Researcher: The target is a bacterial nuclease 2 domain-containing protein of the Phage-Barnase-EndoU-ColicinE5/D-RelE-like kind. Its sequence: MERGEDDLHFQVQCPLGAMIRTTKAYWEIITRIKHPQIQGKEEAVKHTLRNPIFIRQSKSDPKIYLFYSRDKTHYLCVVARVLNGEGFIITAYITSKIVEGTLIWTKEQAKK
The starting binder, a nanobody numbered straight along its chain: QVQLVESGGGSVQPGGSLRLSCVVSGYTVSDFDTGWFRQVPGKGLEWVSGIIGIIGATYYADSVKGRFTISQDNAKNTVYLQMNSLKPEDTAMYYCAAFRVGPRSGDHYVYWGKGTQVTVSS

Modelled complex:
Amino acid sequence: MERGEDDLHFQVQCPLGAMIRTTKAYWEIITRIKHPQIQGKEEAVKHTLRNPIFIRQSKSDPKIYLFYSRDKTHYLCVVARVLNGEGFIITAYITSKIVEGTLIWTKEQAKK
Amino acid sequence: QVQLVESGGGSVQPGGSLRLSCVVSGYTVSDFDTGWFRQVPGKGLEWVSGIIGIIGATYYADSVKGRFTISQDNAKNTVYLQMNSLKPEDTAMYYCAAFRVGPRSGDHYVYWGKGTQVTVSS
């Protein structure tokens, strides 16, 4: 179990107004074990959370949000749990498919 | 208590197929992200494939893309790895692992199976 601010790896504010964070220990799990293809892509993950092209909300769990950005011919998707303005990265991965959730935010809508 | 049990390993000739199973107990597979990993003696652990349980998204290492398929059967609480067109370099001990973010801030859990051997040789 990792706790406390000494464990913080990074946090960023997303367009929904929530602060989304990860810990040093969990970032190691994501990048070294769970999704090695995300190794070296920390800045892209931060950017995807700050400036996604769109955000989808999971239909099966409304606290789960999927943040997408373009990664060449694919997408970088960052999955986070968000509750009461506080969010935590669950995972990040590269995909060619965008089929889950309900579209709730786009960069174009941010012009309002 | 969370438990992961792998099965389905064995010996096959190059070009053959195997289906690995990872049976999960203690939690519903759709609440976890599940991955398959492999290790050759004297080498580090290599990630093979993963599935995000809540949304069903799948992803693969370049070395197995197009040959391996990960899937999840919620009714059987099981994650599968279908391995086709097997090569001698796929020989390894294969492990499944489950990853879950806990209900509290910063909590997370990692669970590992004990592994199942896959051997691809003439």
Where does the binder sit?

Modeller: On a helix carrying Ala25, Tyr26, Ile29, Ile33 and Lys34, and on neighbouring strands with Arg21, Arg81, Phe88, Ile90, Thr91 and Tyr93. The target's N-terminal loop lies at one edge. The binder's CDR3 covers much of this, its Asp33 pairs with the target's Lys34, and CDR2 reaches Tyr93. Structures and outcomes are all computed, not measured: each effect comes from comparing a structure prediction model's interface scores between designs.

Researcher: Take S105N + H108F, both in CDR3. Ser105 only grazes the target's Arg21, Glu86 and Phe88, while His108 packs against Ala25 and Tyr26. What is the impact on binding strength?

Modeller: Predicted binding strength increases, so both edits carry forward. Asn105 now rests on the target's Arg21 and Phe88, and Phe108 covers Arg3, Gly4, Ala25, Tyr26 and Ile29. The larger side chains probably cover more of the surface, but the pair doesn't show which matters more.

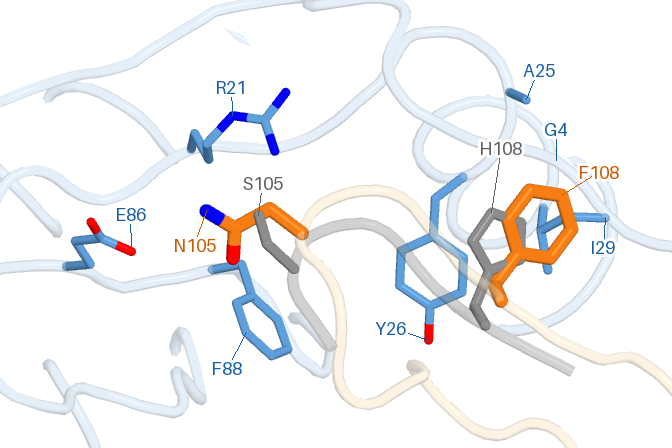
S105N + H108F, with the old side chains in gray, the new ones in orange and target residues, including Arg21, Ala25, Tyr26 and Phe88, in blue. Dashes in these pictures mark polar contacts in a single prediction; only those that persist from model to model count as bonds in the text.

Researcher: Next, D33E + G106Q. Asp33, in CDR1, packs on the target's Lys34 and forms a salt bridge with it. Gly106, in CDR3, makes only marginal contact near the N-terminal loop and Arg21. Does this variant enhance binding?

Modeller: Yes, it is predicted to enhance binding, and it becomes the current lead. Glu33 keeps the salt bridge and adds hydrogen bonds to the target's His35 and Thr91; Gln106 stays marginal. The longer acid probably reaches more partners, though the edits aren't separated.

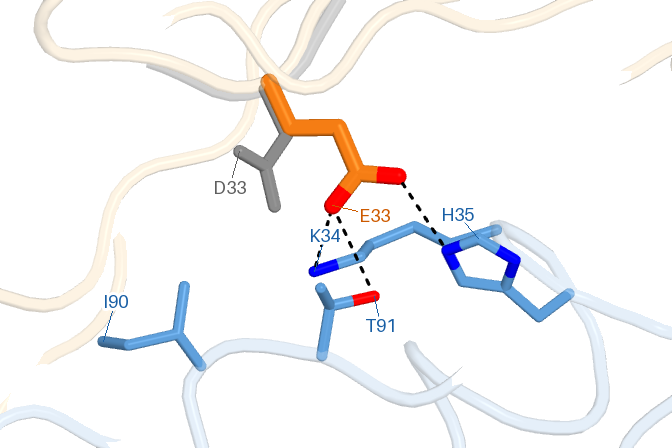
D33E beside the target's Lys34, His35, Ile90 and Thr91.

Researcher: What about E33F + D107F? Glu33 holds Lys34, His35 and Thr91, as you describe, and Asp107 in CDR3 lightly touches the target's Arg3 and Gly4. How does it bind compared with the current lead?

Modeller: It is modelled as binding far more weakly, so the lead stands. The model settles on no reliable placement for either phenylalanine. One likely factor is that Phe33 has no charge to offer Lys34, but the part played by Phe107 is unknown.

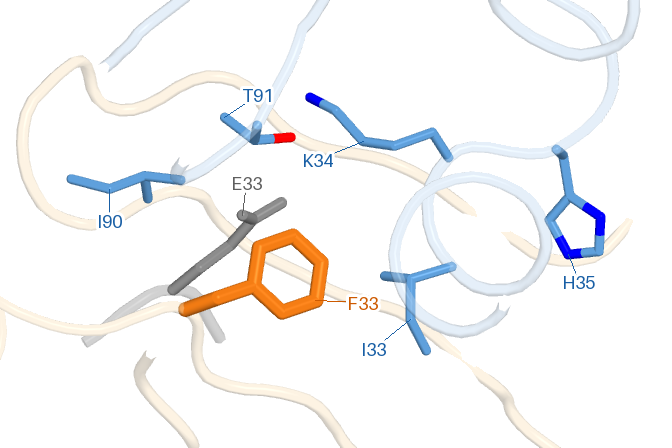
E33F near the target's Ile33, Lys34, His35, Ile90 and Thr91.

Researcher: Consider V101D + N105S. Val101 packs on the target's Tyr26, Phe88 and Ile90, and its backbone hydrogen-bonds to Arg81. Asn105 packs on Phe88 and hydrogen-bonds to Arg21 and Arg81. What happens to binding strength?

Modeller: Predicted binding strength decreases, and neither edit is kept. Asp101 only skims Arg81 and Ile90, Ser105 keeps just Phe88, and Gly102 loses its backbone hydrogen bond to Arg81. A charged side chain probably suits the greasy patch around Tyr26 and Ile90 poorly, but Ser105 may share the blame.

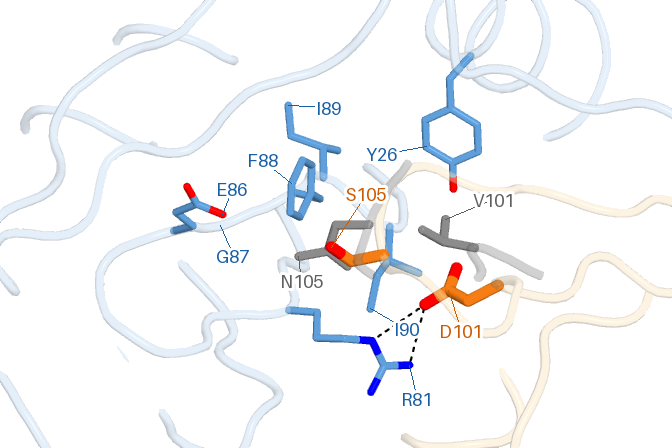
V101D + N105S against the target's Tyr26, Arg81, Phe88 and Ile90.

Researcher: Now a single edit, F99M. Phe99, in CDR3, packs on the target's Ile29, Ile33 and Lys34. Does methionine enhance binding?

Modeller: No, it is predicted to reduce binding by a large margin, so Phe99 stays. Met99 holds only Ile29, and the binder's Tyr59 loses its hydrogen bond to His35. The likely reason is that methionine lacks the broad aromatic ring that covers all three helix residues.

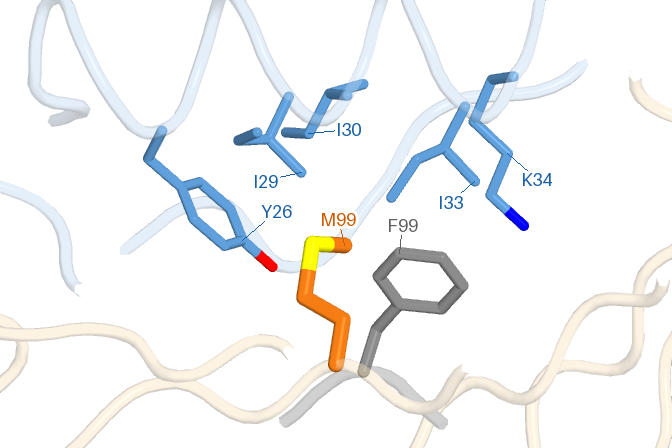
F99M over the target's Tyr26, Ile29, Ile30, Ile33 and Lys34.

Researcher: Then E33H + Y59F. Glu33 has its salt bridge to Lys34 and hydrogen bonds to His35 and Thr91. Tyr59, in CDR2, packs on and hydrogen-bonds to that same His35. How does this variant bind?

Modeller: Far more weakly than the current lead, according to the model, and it is dropped. Neither new side chain gets a dependable position. Histidine can't supply the negative charge that Lys34 meets in Glu33, which may explain much of the loss, but Y59F is not tested separately.

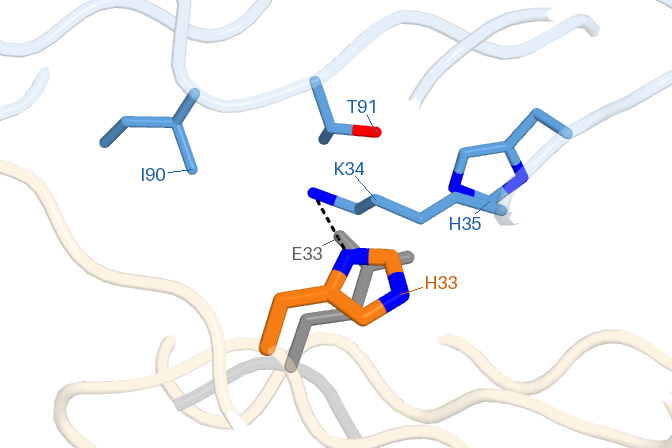
E33H near the target's Lys34, His35, Ile90 and Thr91.

Researcher: Try D107G. Asp107 sits at the edge of the interface, lightly touching the target's Arg3 and Gly4. What is the effect on binding strength?

Modeller: Predicted binding strength increases, and Gly107 joins the current lead. It grazes only Gly4, so there is less contact than before. The contacts don't explain the gain.

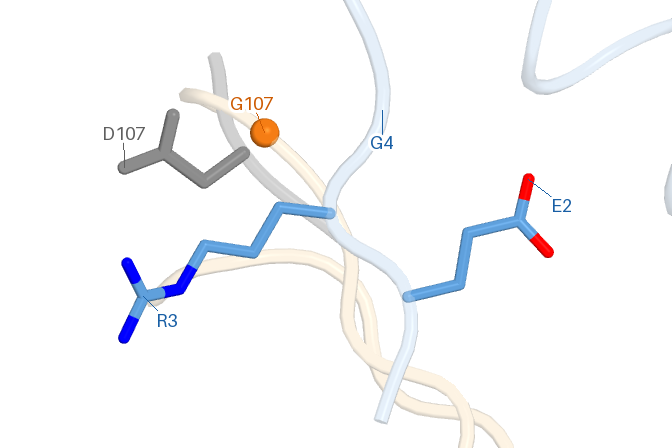
D107G beside the target's Glu2, Arg3 and Gly4.

Researcher: F99M + P103L revisits position 99. Phe99 still packs on Ile29, Ile33 and Lys34, and Pro103, also in CDR3, lightly touches the target's Arg81. Does this pair enhance binding?

Modeller: No, a large reduction in binding is predicted, and the lead is unchanged. The model can't place either side chain with confidence. F99M alone also falls far, so losing the aromatic ring probably matters here too; what P103L adds is unclear.

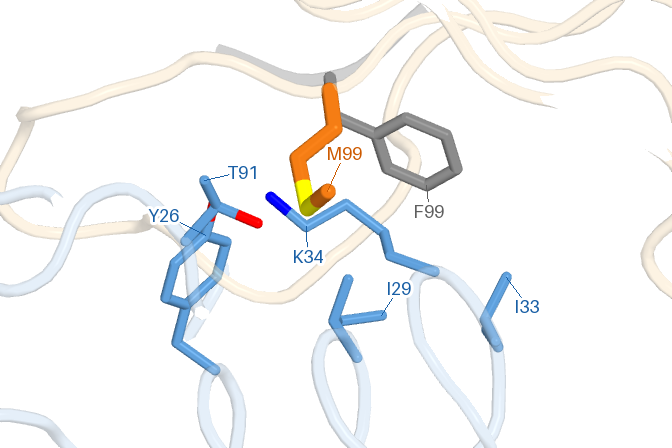
F99M, with the variant laid onto the earlier design's pose, near the target's Tyr26, Ile29, Ile33, Lys34 and Thr91.

Researcher: N105S by itself, then. Asn105 packs on the target's Leu83 and Phe88. Its backbone hydrogen-bonds to Arg21, and its side chain bonds to Arg81, including that residue's backbone. How does the serine variant compare?

Modeller: It is expected to bind more weakly than the current lead, so Asn105 remains. Ser105 keeps Phe88 but loses all those hydrogen bonds, and the binder's Tyr109 no longer packs on Arg3. Serine's shorter side chain probably can't reach what asparagine reaches.

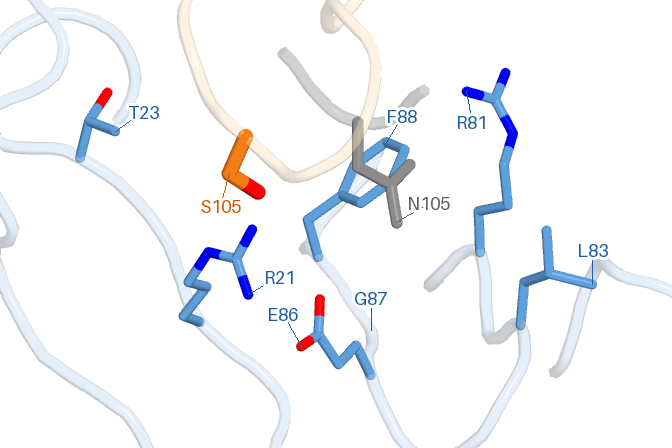
N105S near the target's Arg21, Arg81, Leu83 and Phe88.

Researcher: Next comes E33S + I55R. Glu33 makes its usual contacts with Lys34, His35 and Thr91, while Ile55, in CDR2, packs on the target's Leu66 and Glu100. What is the impact on binding strength?

Modeller: Predicted binding strength decreases sharply, and both edits are discarded. Neither residue has a trustworthy placement. Serine removes the charge facing Lys34, a plausible cause, but replacing greasy Ile55 with a charged arginine could contribute just as well.

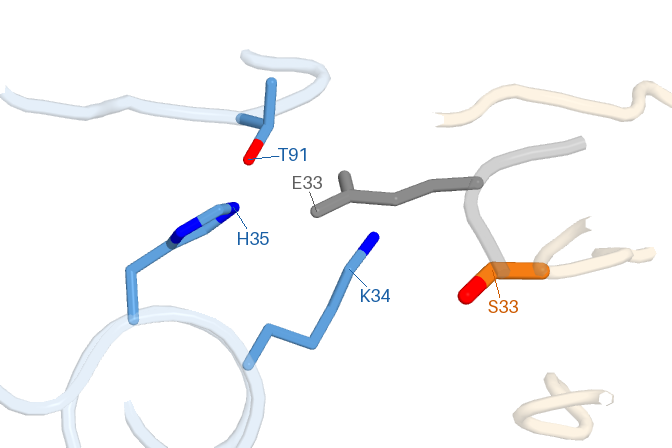
E33S near the target's Lys34, His35 and Thr91.

Researcher: What of R104Y + G107T in CDR3? Arg104 grazes the target's Leu83, and Gly107 grazes Gly4. Does the variant enhance binding?

Modeller: No, it is predicted to reduce binding, so the lead keeps Arg104 and Gly107. Thr107 does pack on Arg3, and Tyr104 brushes Arg21. But Asn105 loses its backbone hydrogen bond to Arg21 and its side chain's bond to the backbone of Arg81, which probably outweighs the new contact.

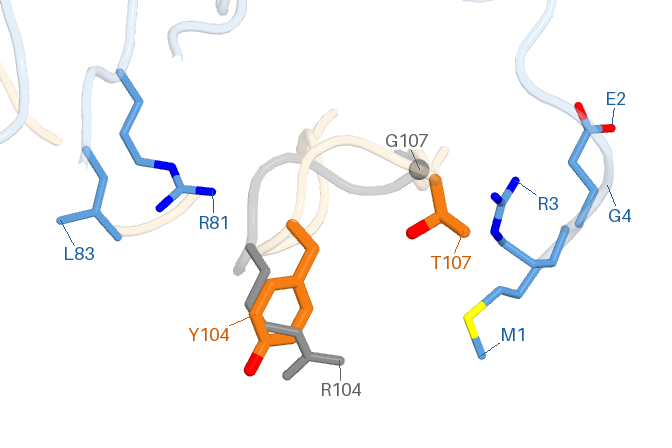
R104Y + G107T near the target's Met1, Arg3, Gly4, Arg81 and Leu83.

Researcher: A57P + G107D puts aspartate back at 107, where glycine touches little but Gly4. Ala57, in CDR2, packs on the target's Tyr93. How does it bind?

Modeller: Much more weakly than the current lead, by the model's estimate, and neither edit stays. Pro57 still packs on Tyr93 and adds Val99, while Asp107 lightly touches Arg3, Gly4 and Glu5. The contacts don't explain so large a drop. Proline's rigidity may disturb the loop, but the pair leaves that open.

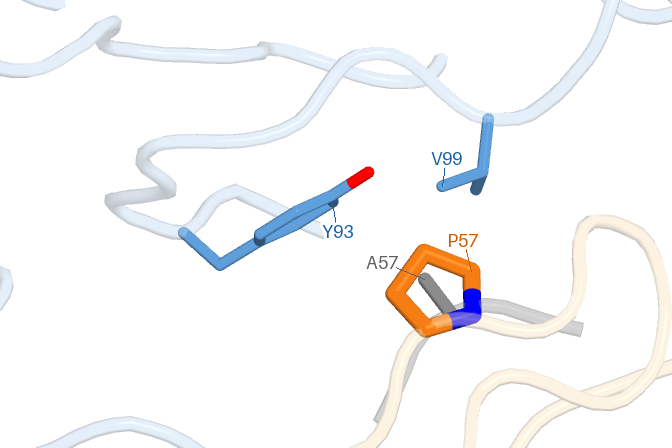
A57P against the target's Tyr93 and Val99.

Researcher: I55Y isolates position 55. Ile55 packs on Leu66 and Glu100. What does tyrosine do to binding strength?

Modeller: Predicted binding strength decreases by a large margin, and Ile55 stays. The model finds no convincing position for Tyr55. The bulkier ring probably doesn't fit where isoleucine does.

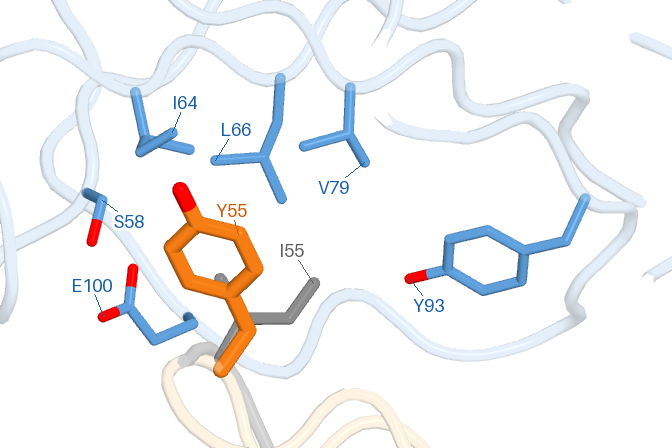
I55Y, with the variant laid onto the earlier design's pose, near the target's Ile64, Leu66, Tyr93 and Glu100.

Researcher: Now Y59D. Tyr59 packs on the target's His35 and Tyr93 and hydrogen-bonds to His35. Does aspartate enhance binding?

Modeller: Yes, it is predicted to enhance binding, and Asp59 enters the current lead. Yet it makes only light contact with His35, Gln37, Tyr93 and Ile94, and the hydrogen bond is gone. Nothing in the contacts accounts for the improvement.

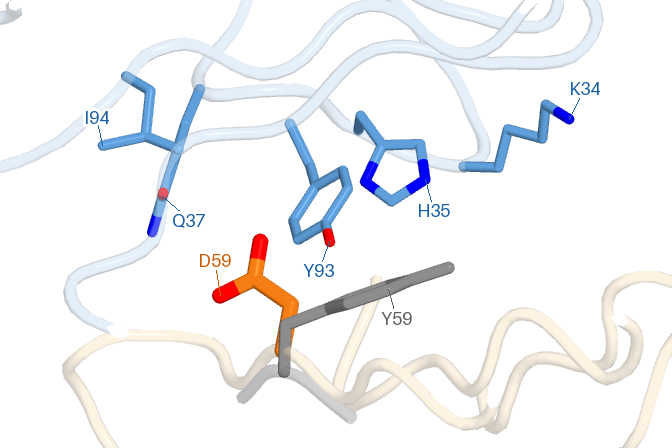
Y59D near the target's Lys34, His35, Gln37, Tyr93 and Ile94.

Researcher: F108Q tests position 108 alone. Phe108 packs on the target's Ala25, Tyr26 and Ile29. How does the glutamine variant bind?

Modeller: It is modelled as binding far more weakly than the current lead, so Phe108 is retained. Gln108 keeps only Tyr26. Nearby, Gly102 and Asn105 lose hydrogen bonds to Arg81, and Asn105 no longer packs on Leu83. A polar chain is probably a poor substitute for an aromatic ring on this greasy patch.

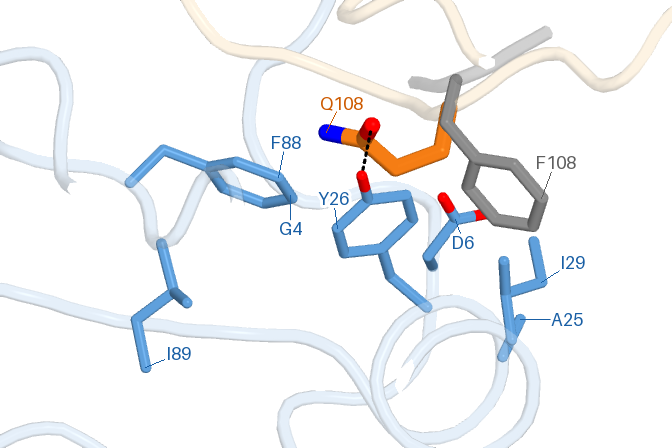
F108Q over the target's Ala25, Tyr26, Ile29 and Phe88.

Researcher: Then N105I + Y109G. Asn105 has its hydrogen bonds to Arg21 and Arg81 and packs on Leu83 and Phe88; Tyr109 packs on the target's Met1. What happens to binding strength?

Modeller: A large decrease in binding strength is predicted, and the lead holds. Ile105 packs on Arg21 and Phe88, but Gly109 touches nothing steadily and Gly102 loses its bond to Arg81. Val110 gains Ile29. Isoleucine's side chain can't hydrogen-bond, a likely part of the loss, though Y109G may add to it.

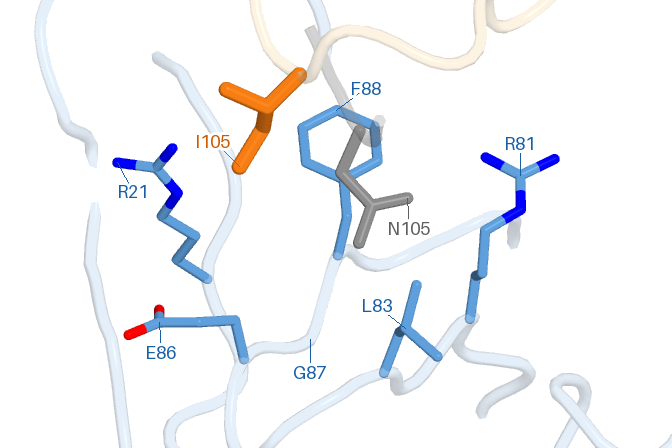
N105I near the target's Arg21, Arg81, Leu83 and Phe88.

Researcher: T34V is in CDR1, where Thr34 has no steady contact with the target. Does it enhance binding?

Modeller: Yes, enhanced binding is predicted, and Val34 is carried forward. It has no steady target contact either, so the interface offers no explanation. Any effect may be indirect, through the binder's own structure.

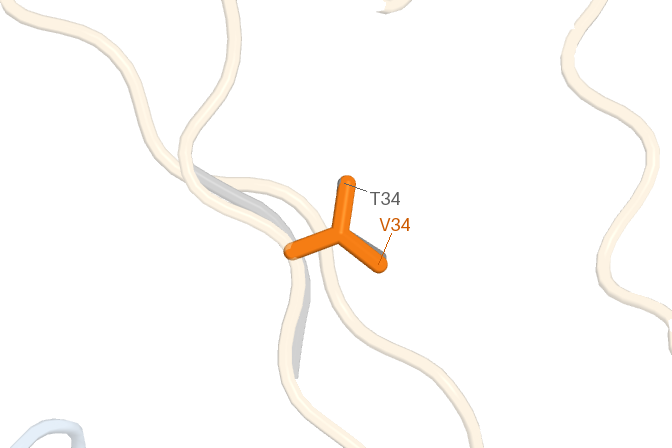
T34V, with no target residue close enough to be drawn.

Researcher: And I54L + G102W? Ile54, in CDR2, packs on the target's Ile64, with a backbone hydrogen bond to Ser60. Gly102's backbone bonds to Arg81. How does this variant compare?

Modeller: It is predicted to bind far more weakly than the current lead, and neither edit is kept. Leu54 preserves both of Ile54's contacts. Trp102 finds no steady partner, its bond to Arg81 disappears, and so do Asn105's hydrogen bonds; Pro103 gains Phe88. The bulk at 102 is the likelier culprit, though the edits aren't separated.

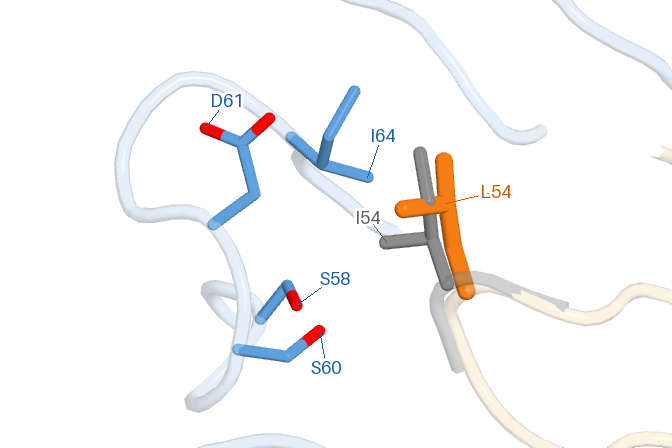
I54L near the target's Ser58, Ser60, Asp61 and Ile64.

Researcher: Which design finishes on top?

Modeller: The T34V variant, which also carries D33E, Y59D, S105N, G106Q, D107G and H108F. It is predicted to bind far better than the starting design. Its sequence: QVQLVESGGGSVQPGGSLRLSCVVSGYTVSDFEVGWFRQVPGKGLEWVSGIIGIIGATDYADSVKGRFTISQDNAKNTVYLQMNSLKPEDTAMYYCAAFRVGPRNQGFYVYWGKGTQVTVSS

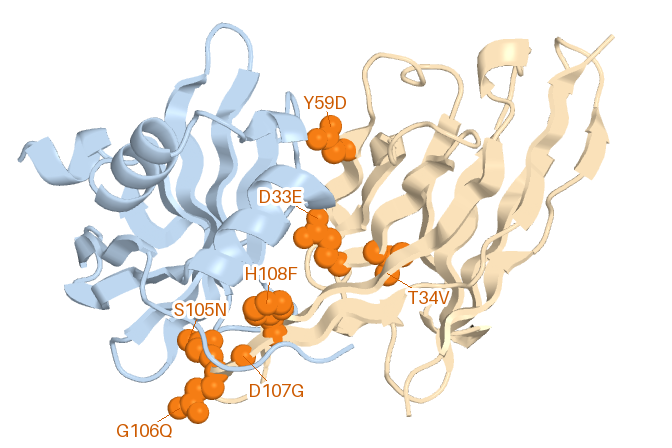
The whole final complex, target in pale blue and binder in pale orange, with the side chains that differ from the start as orange spheres.

Researcher: So what does this target want from a binder?

Modeller: The predictions favor an acid at 33 to meet Lys34. Glutamate looks better than aspartate, though it arrives with G106Q, and phenylalanine, histidine and serine all fare badly, each alongside another edit. They favor aromatic rings at 99 and 108 over the helix; methionine and glutamine, each tested alone, cost a lot.

Researcher: And the rest of CDR3?

Modeller: Asparagine at 105, for its hydrogen bonds to Arg21 and Arg81: serine alone is worse, and isoleucine fails in a pair. Keep 102 small and 101 greasy, with some doubt, since both rest on paired edits. At 107, glycine is favored over aspartate, and threonine does no better in a pair.

Researcher: CDR2?

Modeller: Isoleucine at 55, since tyrosine alone is far worse. Alanine at 57 looks safer than proline, on paired evidence. Aspartate at 59 is favored over tyrosine, for reasons the contacts don't show. Above all, avoid removing the charge facing Lys34, trimming the rings over the helix, or forcing bulk into CDR3 where it may upset the bonds to Arg81.